The binder covers a mostly greasy surface on a polyketide cyclase / dehydrase and lipid transport protein from Atopomonas. One side of the site is helical and rich in leucine, with a tryptophan and a lysine. The other is a short loop and its flanking strands. The 87-residue minibinder lays the first two of its three helices across both.

Target sequence: MPCPEGFIRIHSQAEIACSPAELFHYVTTPARWKEWHHSSLRTGPGAEQPLGVGARFEEDIRAGAVNAHLHWHVDHVQPEQCWIARADGTLGIELTLRYDFTNAPNGVLFQRTLDYRSRHPLLHWLHRLVLRHKVEKESAQALRELQKQIAQGMHR

Starting binder: SKKRRELMSKLAKRYTKIYARIDDDPDLSDEIKHQQVQELIKNFDERVAKYEAAPDEEESLEELEEEDEEIAKKLQKSLDKVIEENR

The two are predicted to dock like this:
Amino acid sequence: MPCPEGFIRIHSQAEIACSPAELFHYVTTPARWKEWHHSSLRTGPGAEQPLGVGARFEEDIRAGAVNAHLHWHVDHVQPEQCWIARADGTLGIELTLRYDFTNAPNGVLFQRTLDYRSRHPLLHWLHRLVLRHKVEKESAQALRELQKQIAQGMHR
Amino acid sequence: SKKRRELMSKLAKRYTKIYARIDDDPDLSDEIKHQQVQELIKNFDERVAKYEAAPDEEESLEELEEEDEEIAKKLQKSLDKVIEENR
Repeated sequence: MPCPEGFIRIHSQAEIACSPAELFHYVTTPARWKEWHHSSLRTGPGAEQPLGVGARFEEDIRAGAVNAHLHWHVDHVQPEQCWIARADGTLGIELTLRYDFTNAPNGVLFQRTLDYRSRHPLLHWLHRLVLRHKVEKESAQALRELQKQIAQGMHR
Repeated sequence: SKKRRELMSKLAKRYTKIYARIDDDPDLSDEIKHQQVQELIKNFDERVAKYEAAPDEEESLEELEEEDEEIAKKLQKSLDKVIEENR
């Protein structure tokens, strides 16, 4: 899937030592994102279980020193294989988040693809000049934390 | 106009440098960084509004550019004070 024109793509992947069903259940429950992805500060009501197509929820995030508020909706779900959600937010932010789940020898290959942009002129330049690198680093760190959470059984 | 867009792009790049000072500072708390960035964005939006309201004339736009230089100096000086208070 090509990155849309004007968007920044951040891709991360890791093998996670659990069943596809367990991983899917955990990462598609947005109220639990803050446990492994520290840019996620909190979610609004209705995100405390796995979310299916048409579900909507809110989220507060921080990227670097910038806070934003997002309105999410889930666009596509293929159980234990794919999950796609989109958001619009404050500061002209637009996101598409895609999870892919593939069987691997010792668990699941989890792939997280984030396409984002901001229509706000200052934020546009901030991301292209400064913040992209920090988002990439933070996304990779999130997958390492996800591995730790699952290894400790905290996802249950 | 082309001049207006060029000046607003220049403004955005100038404020990106101020942002980087805030974000990269080792002594400022996350709360203070957030407050400073919120003020920076608010100031940026006020300046954009002035560019959008101004007549599309070189003298008017150049006056705004001169103001931007003065404002940026004041923002950097204010940030110097905030950083010093939190060392």

All structures and binding effects here are computed estimates, and only experiments could confirm them. Each mutant is built on the best design so far, the parent, and compared with it.

We begin with S9E/Y19M. The binder's Ser9 grazes target Trp125, while Tyr19 packs against target Ala65, Val66, Leu126 and Leu131 and hydrogen-bonds to the Ala65 backbone. This variant is predicted to bind far less tightly than the parent. Glu9 rests on Trp125, and Met19 settles against the target's Leu122, Leu123 and Leu126, leaving the loop. The tyrosine's bridge between the two sides of the site is the likelier loss.

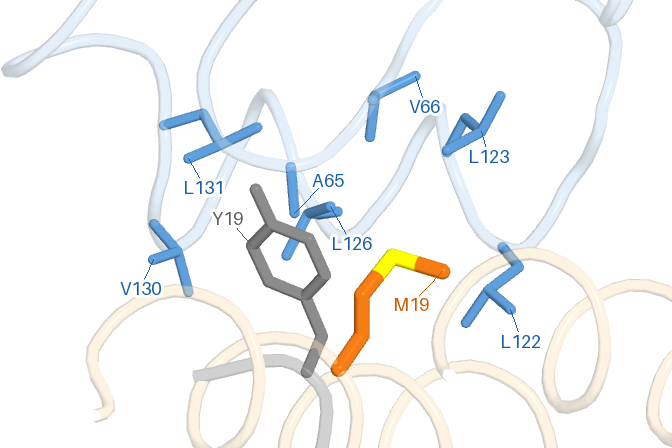
Y19M among target Ala65, Val66, Leu126 and their neighbours, with the old side chain gray, the new one orange and target residues blue. Only one of the repeated predictions is pictured each time, with dashes for its possible hydrogen bonds; the discussion ignores those that don't recur across predictions.

In K13I/H34A, binder Lys13 starts out against target Trp125, and His34 packs on and hydrogen-bonds to target Asn67. The prediction classes this mutant as affinity-enhancing, and it becomes the parent. Ile13 keeps the tryptophan contact, Ala34 hardly reaches the target, and binder Val37 picks up target Val66. A smaller residue at 34 may let the second helix sit more comfortably, though either replacement could be responsible.

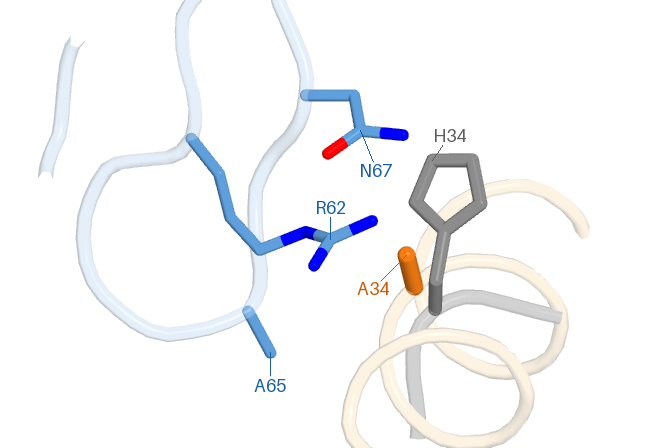
H34A beside target Arg62, Ala65 and Asn67.

E31A/K33P alters two second-helix residues, Glu31 and Lys33, which brush target Arg62 and Ala65 respectively. With these replacements, the modelled complex is much weaker. Neither new residue holds a contact, and binder Val37 loses target Val66. Proline lacks the backbone NH that a helix uses, so it may distort this stretch.

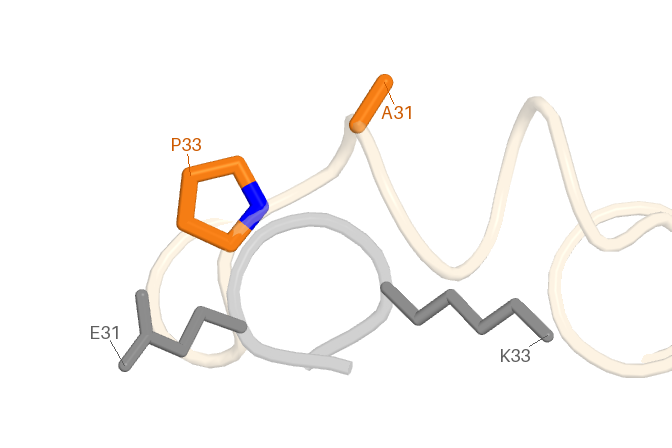
E31A/K33P, with the old binder laid onto the new pose and no target residue close enough to draw.

Next is D30M/I41E/D45E. Binder Asp30 skims target Arg62, Ile41 packs against target Leu91 and Leu123, and Asp45 hydrogen-bonds to target His120. Predicted binding is far lower, and the model cannot place the binder reliably. Putting a charge between two leucines is the most plausible cause, although it is not tested alone.

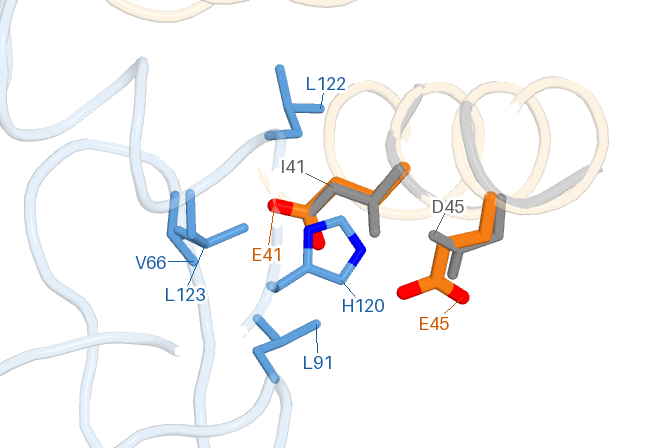
I41E/D45E laid onto the earlier design's pose, near target Leu91, His120 and Leu123.

D23Q/K33I replaces the binder's Asp23, which touches target Ala65 and forms a salt bridge with target Lys134, and Lys33, at the fringe of Ala65. Computed affinity is greatly diminished. Gln23 still meets Lys134 but cannot pair with its charge, Ile33 stays marginal, and binder Tyr19 loses target Leu131. The missing salt bridge probably contributes.

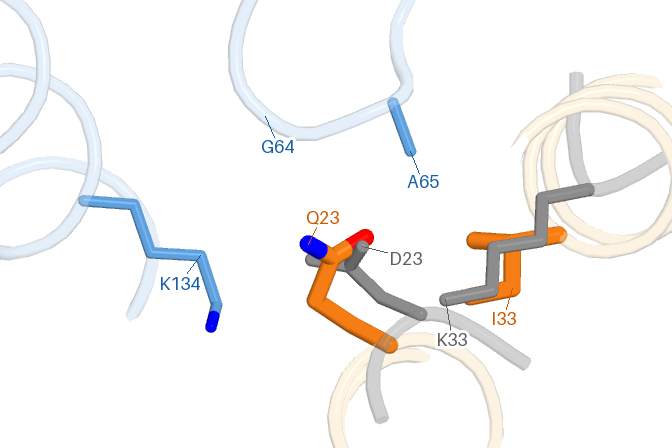
D23Q/K33I with target Gly64, Ala65 and Lys134.

A34H/F44Y restores histidine at the binder's lightly touching Ala34 and adds a hydroxyl to Phe44, which lies on target His120, Pro121 and Leu122. This mutant is expected to bind much less tightly. Tyr44 keeps the same partners, His34 returns to target Asn67, and binder Asp30 gains a salt bridge with target Arg62. The packing of binder Val37 on target Val66 disappears, which hints that bulk at 34 is unwelcome, though the hydroxyl may also cost something.

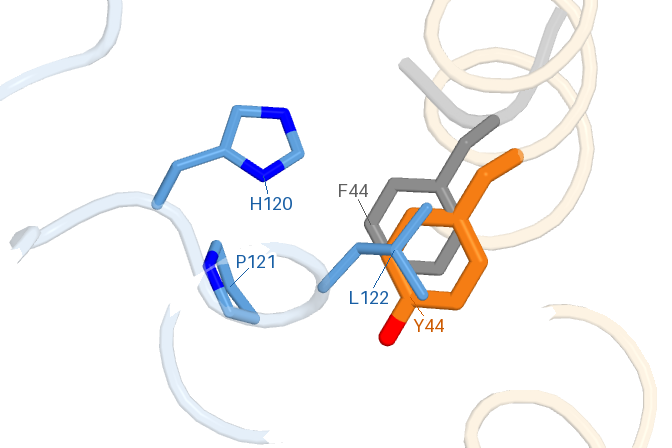
F44Y against target His120, Pro121 and Leu122.

Y19R/E31K/K33A changes the binder's Tyr19, set between the target's loop and leucines, along with the peripheral Glu31 and Lys33. The prediction marks it as strongly affinity-reducing, and no dependable pose emerges. Arginine would bring a charge into a nonpolar pocket, and Lys31 might repel target Arg62.

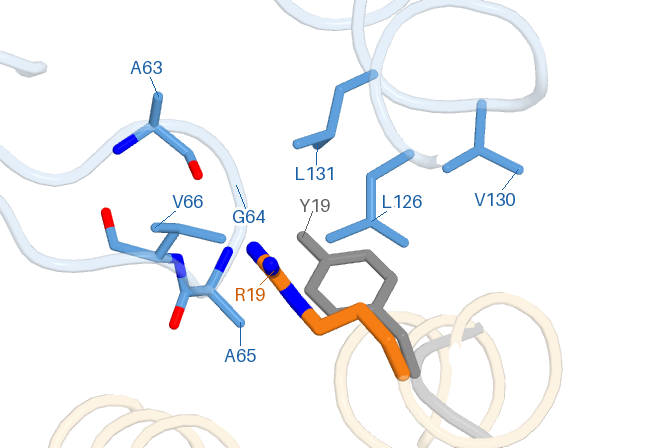
Y19R laid onto the earlier design's pose, among target Ala65, Val66, Leu126 and Leu131.

In I13M/D30H/A34Q, binder Ile13 begins on target Trp125, while Asp30 and Ala34 only graze the area around target Arg62. When these replacements are introduced, the modelled complex is far weaker. His30 and Gln34 both hydrogen-bond to target Asn67, and Met13 just reaches target Leu129. However, binder Tyr19 stops packing on target Ala65 and Val66, and Val37 leaves Ala65. The new polar contacts seem to come at the expense of central packing.

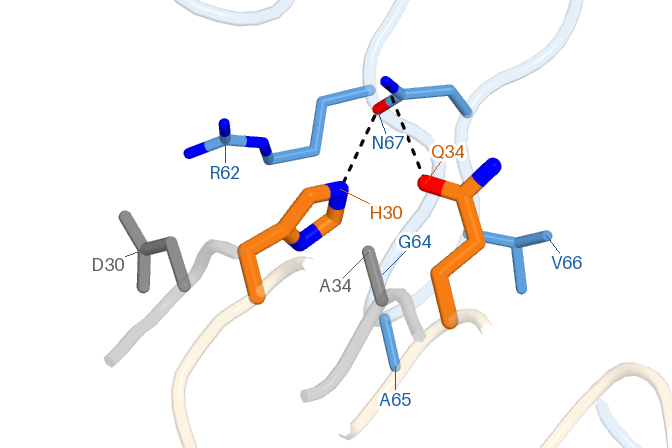
D30H/A34Q beside target Arg62, Ala65, Val66 and Asn67.

A12I enlarges a first-helix alanine that packs on target Trp125. Predicted binding is higher, and this mutant becomes the parent. Ile12 takes over the tryptophan as binder Ile13 lets go, and binder Thr16 loses target Leu129. The gain belongs to this one replacement, probably because a larger aliphatic group covers the indole ring better.

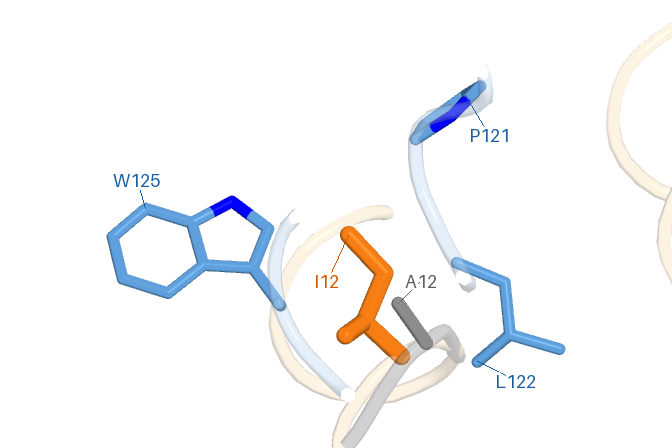
A12I beside target Pro121, Leu122 and Trp125.

I12A/Y19F/A54K reverses that change at Trp125, removes the hydroxyl from the loop-bonded binder Tyr19, and replaces Ala54, away from the interface. Computed affinity is roughly retained, and the parent stays. Phe19 has no hydrogen bond but packs against target Val66, Leu126, Val130 and Leu131, while binder Ala12 and Ile13 share Trp125. The ring appears to matter more than its hydroxyl, although opposing effects could be cancelling.

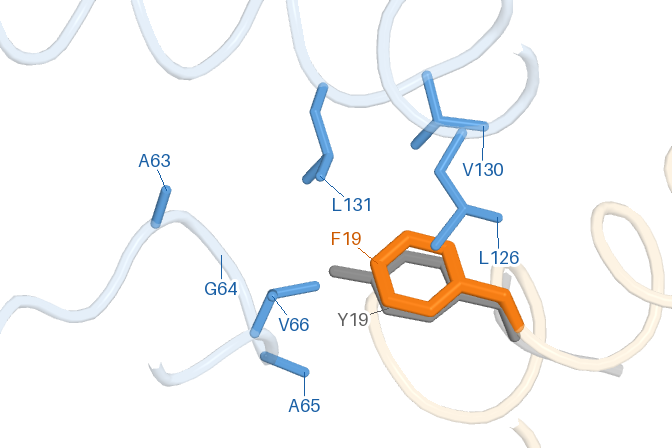
Y19F among target Val66, Leu126, Val130 and Leu131.

D23A/A34R replaces the binder's Asp23, partner of target Lys134, and Ala34, which sits just off the target's strands. The variant is predicted to bind far less tightly and has no trustworthy pose. It removes a salt-bridging acid and puts a long cation near target Arg62, and either could be to blame.

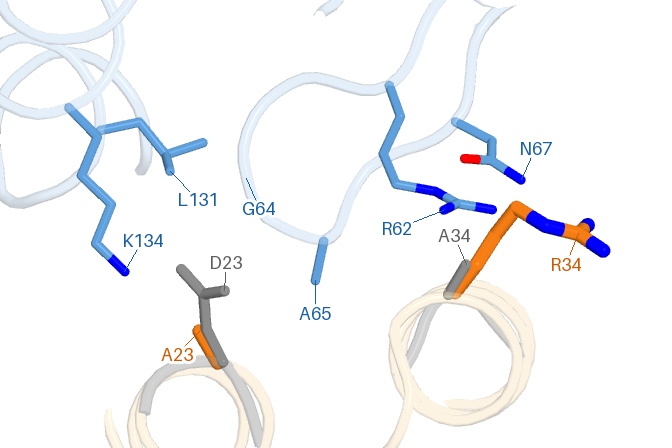
D23A/A34R laid onto the earlier design's pose, with target Arg62, Asn67 and Lys134.

In T16V/E39D/E84A, binder Thr16 packs on target Leu126, whereas Glu39 and Glu84 have no lasting contact. The model classes this mutant as affinity-enhancing, and all three replacements carry forward. Val16 touches both Leu126 and Leu129, and the other two positions remain off the target. Trading a hydroxyl for a methyl among leucines is the likeliest benefit, though indirect help from the others is possible.

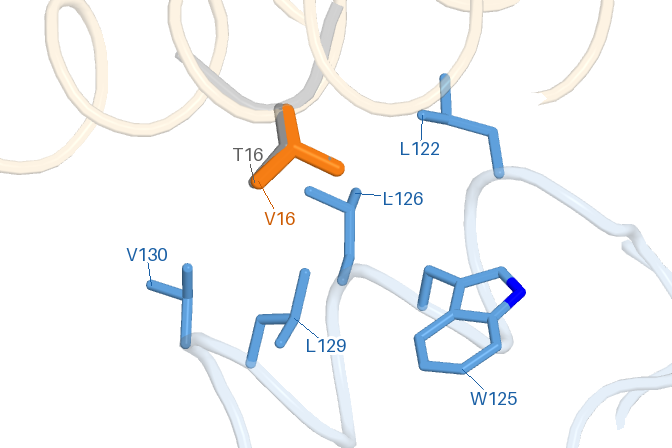
T16V facing target Leu126, Leu129 and their neighbours.

I13L/F44M changes binder Ile13, now clear of the target, and Phe44, which spans target His120, Pro121 and Leu122. With this pair, the computed complex is much weaker. Leu13 brushes target Leu129, and Met44 keeps Pro121 and Leu122 but misses His120. A flexible chain may cover this patch less well than a flat ring.

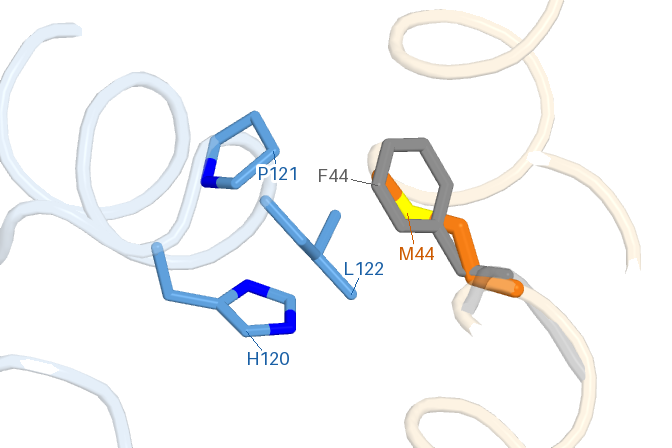
F44M with target His120, Pro121 and Leu122.

D23E/E31D/K74E involves the binder's salt-bridged Asp23, Glu31 at the edge of target Arg62, and Lys74 on the third helix, away from the site. Predicted binding is about steady, so the parent is kept. Glu23 preserves the bridge to target Lys134 and hydrogen-bonds to the target's Ala65 backbone, while binder Tyr19 loses its hold on Ala65. Asp31 pairs with Arg62. The gains and losses may simply balance.

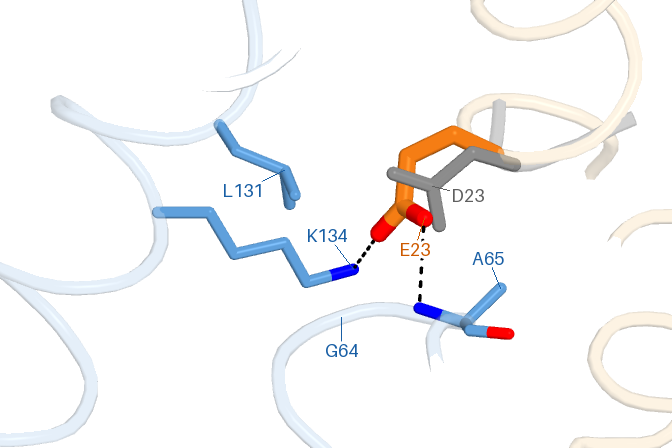
D23E with target Gly64, Ala65, Leu131 and Lys134.

V16I/D23E lengthens binder Val16, which lies on target Leu126 and Leu129, and Asp23, paired with target Lys134. Expected affinity is about that of the parent, which remains in place. Ile16 trades Leu129 for target Trp125, Glu23 again keeps the salt bridge, and binder Glu31 forms another with target Arg62. Both positions seem to tolerate an extra carbon when their chemistry is preserved.

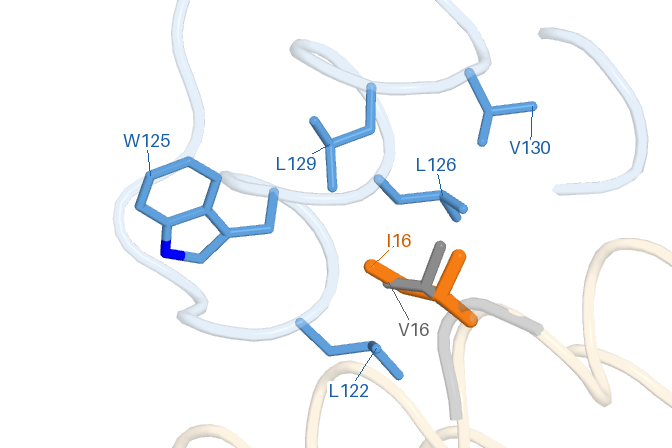
V16I beside target Trp125, Leu126 and Leu129.

Y19L/D24Y/F44S replaces three binder residues: Tyr19 between the target's loop and leucines, Asp24 in a salt bridge with target Lys134, and Phe44 on the target's Pro121 patch. This variant is predicted to bind far less tightly, with no convincing pose. Two interface rings and a charge pair go at once, and their shares cannot be separated.

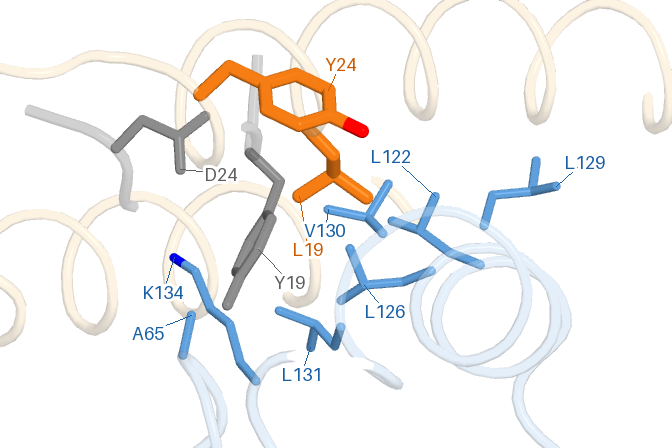
Y19L/D24Y near target Ala65, Leu126, Leu131 and Lys134.

The best design is therefore A12I/K13I/T16V/H34A/E39D/E84A. It has a confidently modelled interface and is predicted to bind far better than the starting binder.

Final binder: SKKRRELMSKLIIRYVKIYARIDDDPDLSDEIKAQQVQDLIKNFDERVAKYEAAPDEEESLEELEEEDEEIAKKLQKSLDKVIAENR

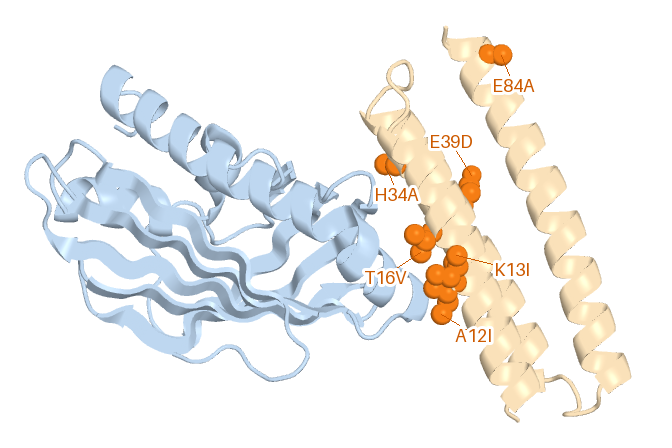
The final complex, with the target pale blue, the binder pale orange and the side chains that differ from the start as orange spheres.

For this target, the predictions favor a nonpolar face with acids at its rim. On the binder's first helix, that means isoleucine at 12 against target Trp125, valine or isoleucine at 16 against Leu126, and tyrosine or phenylalanine at 19 between Val66 and the leucines. Aspartate or glutamate at 23 pairs with target Lys134, as does the binder's Asp24. Binder Tyr15, never varied, covers target Leu122.

On the second helix, the favored design has a small residue at 34, Val37 on target Ala65 and Val66, Ile41 on Leu91 and Leu123, Phe44 across His120 to Leu122, and Asp45 bonded to His120.

The predictions argue against charge at binder positions 19 or 41, a neutral residue at 23, proline at 33, bulk at 34, and losing the ring at 19 or the phenylalanine at 44. These warnings all come from mutants with several replacements, so each is an inference. Extra polar contacts with target Arg62 and Asn67 bring no predicted gain in any mutant that makes them.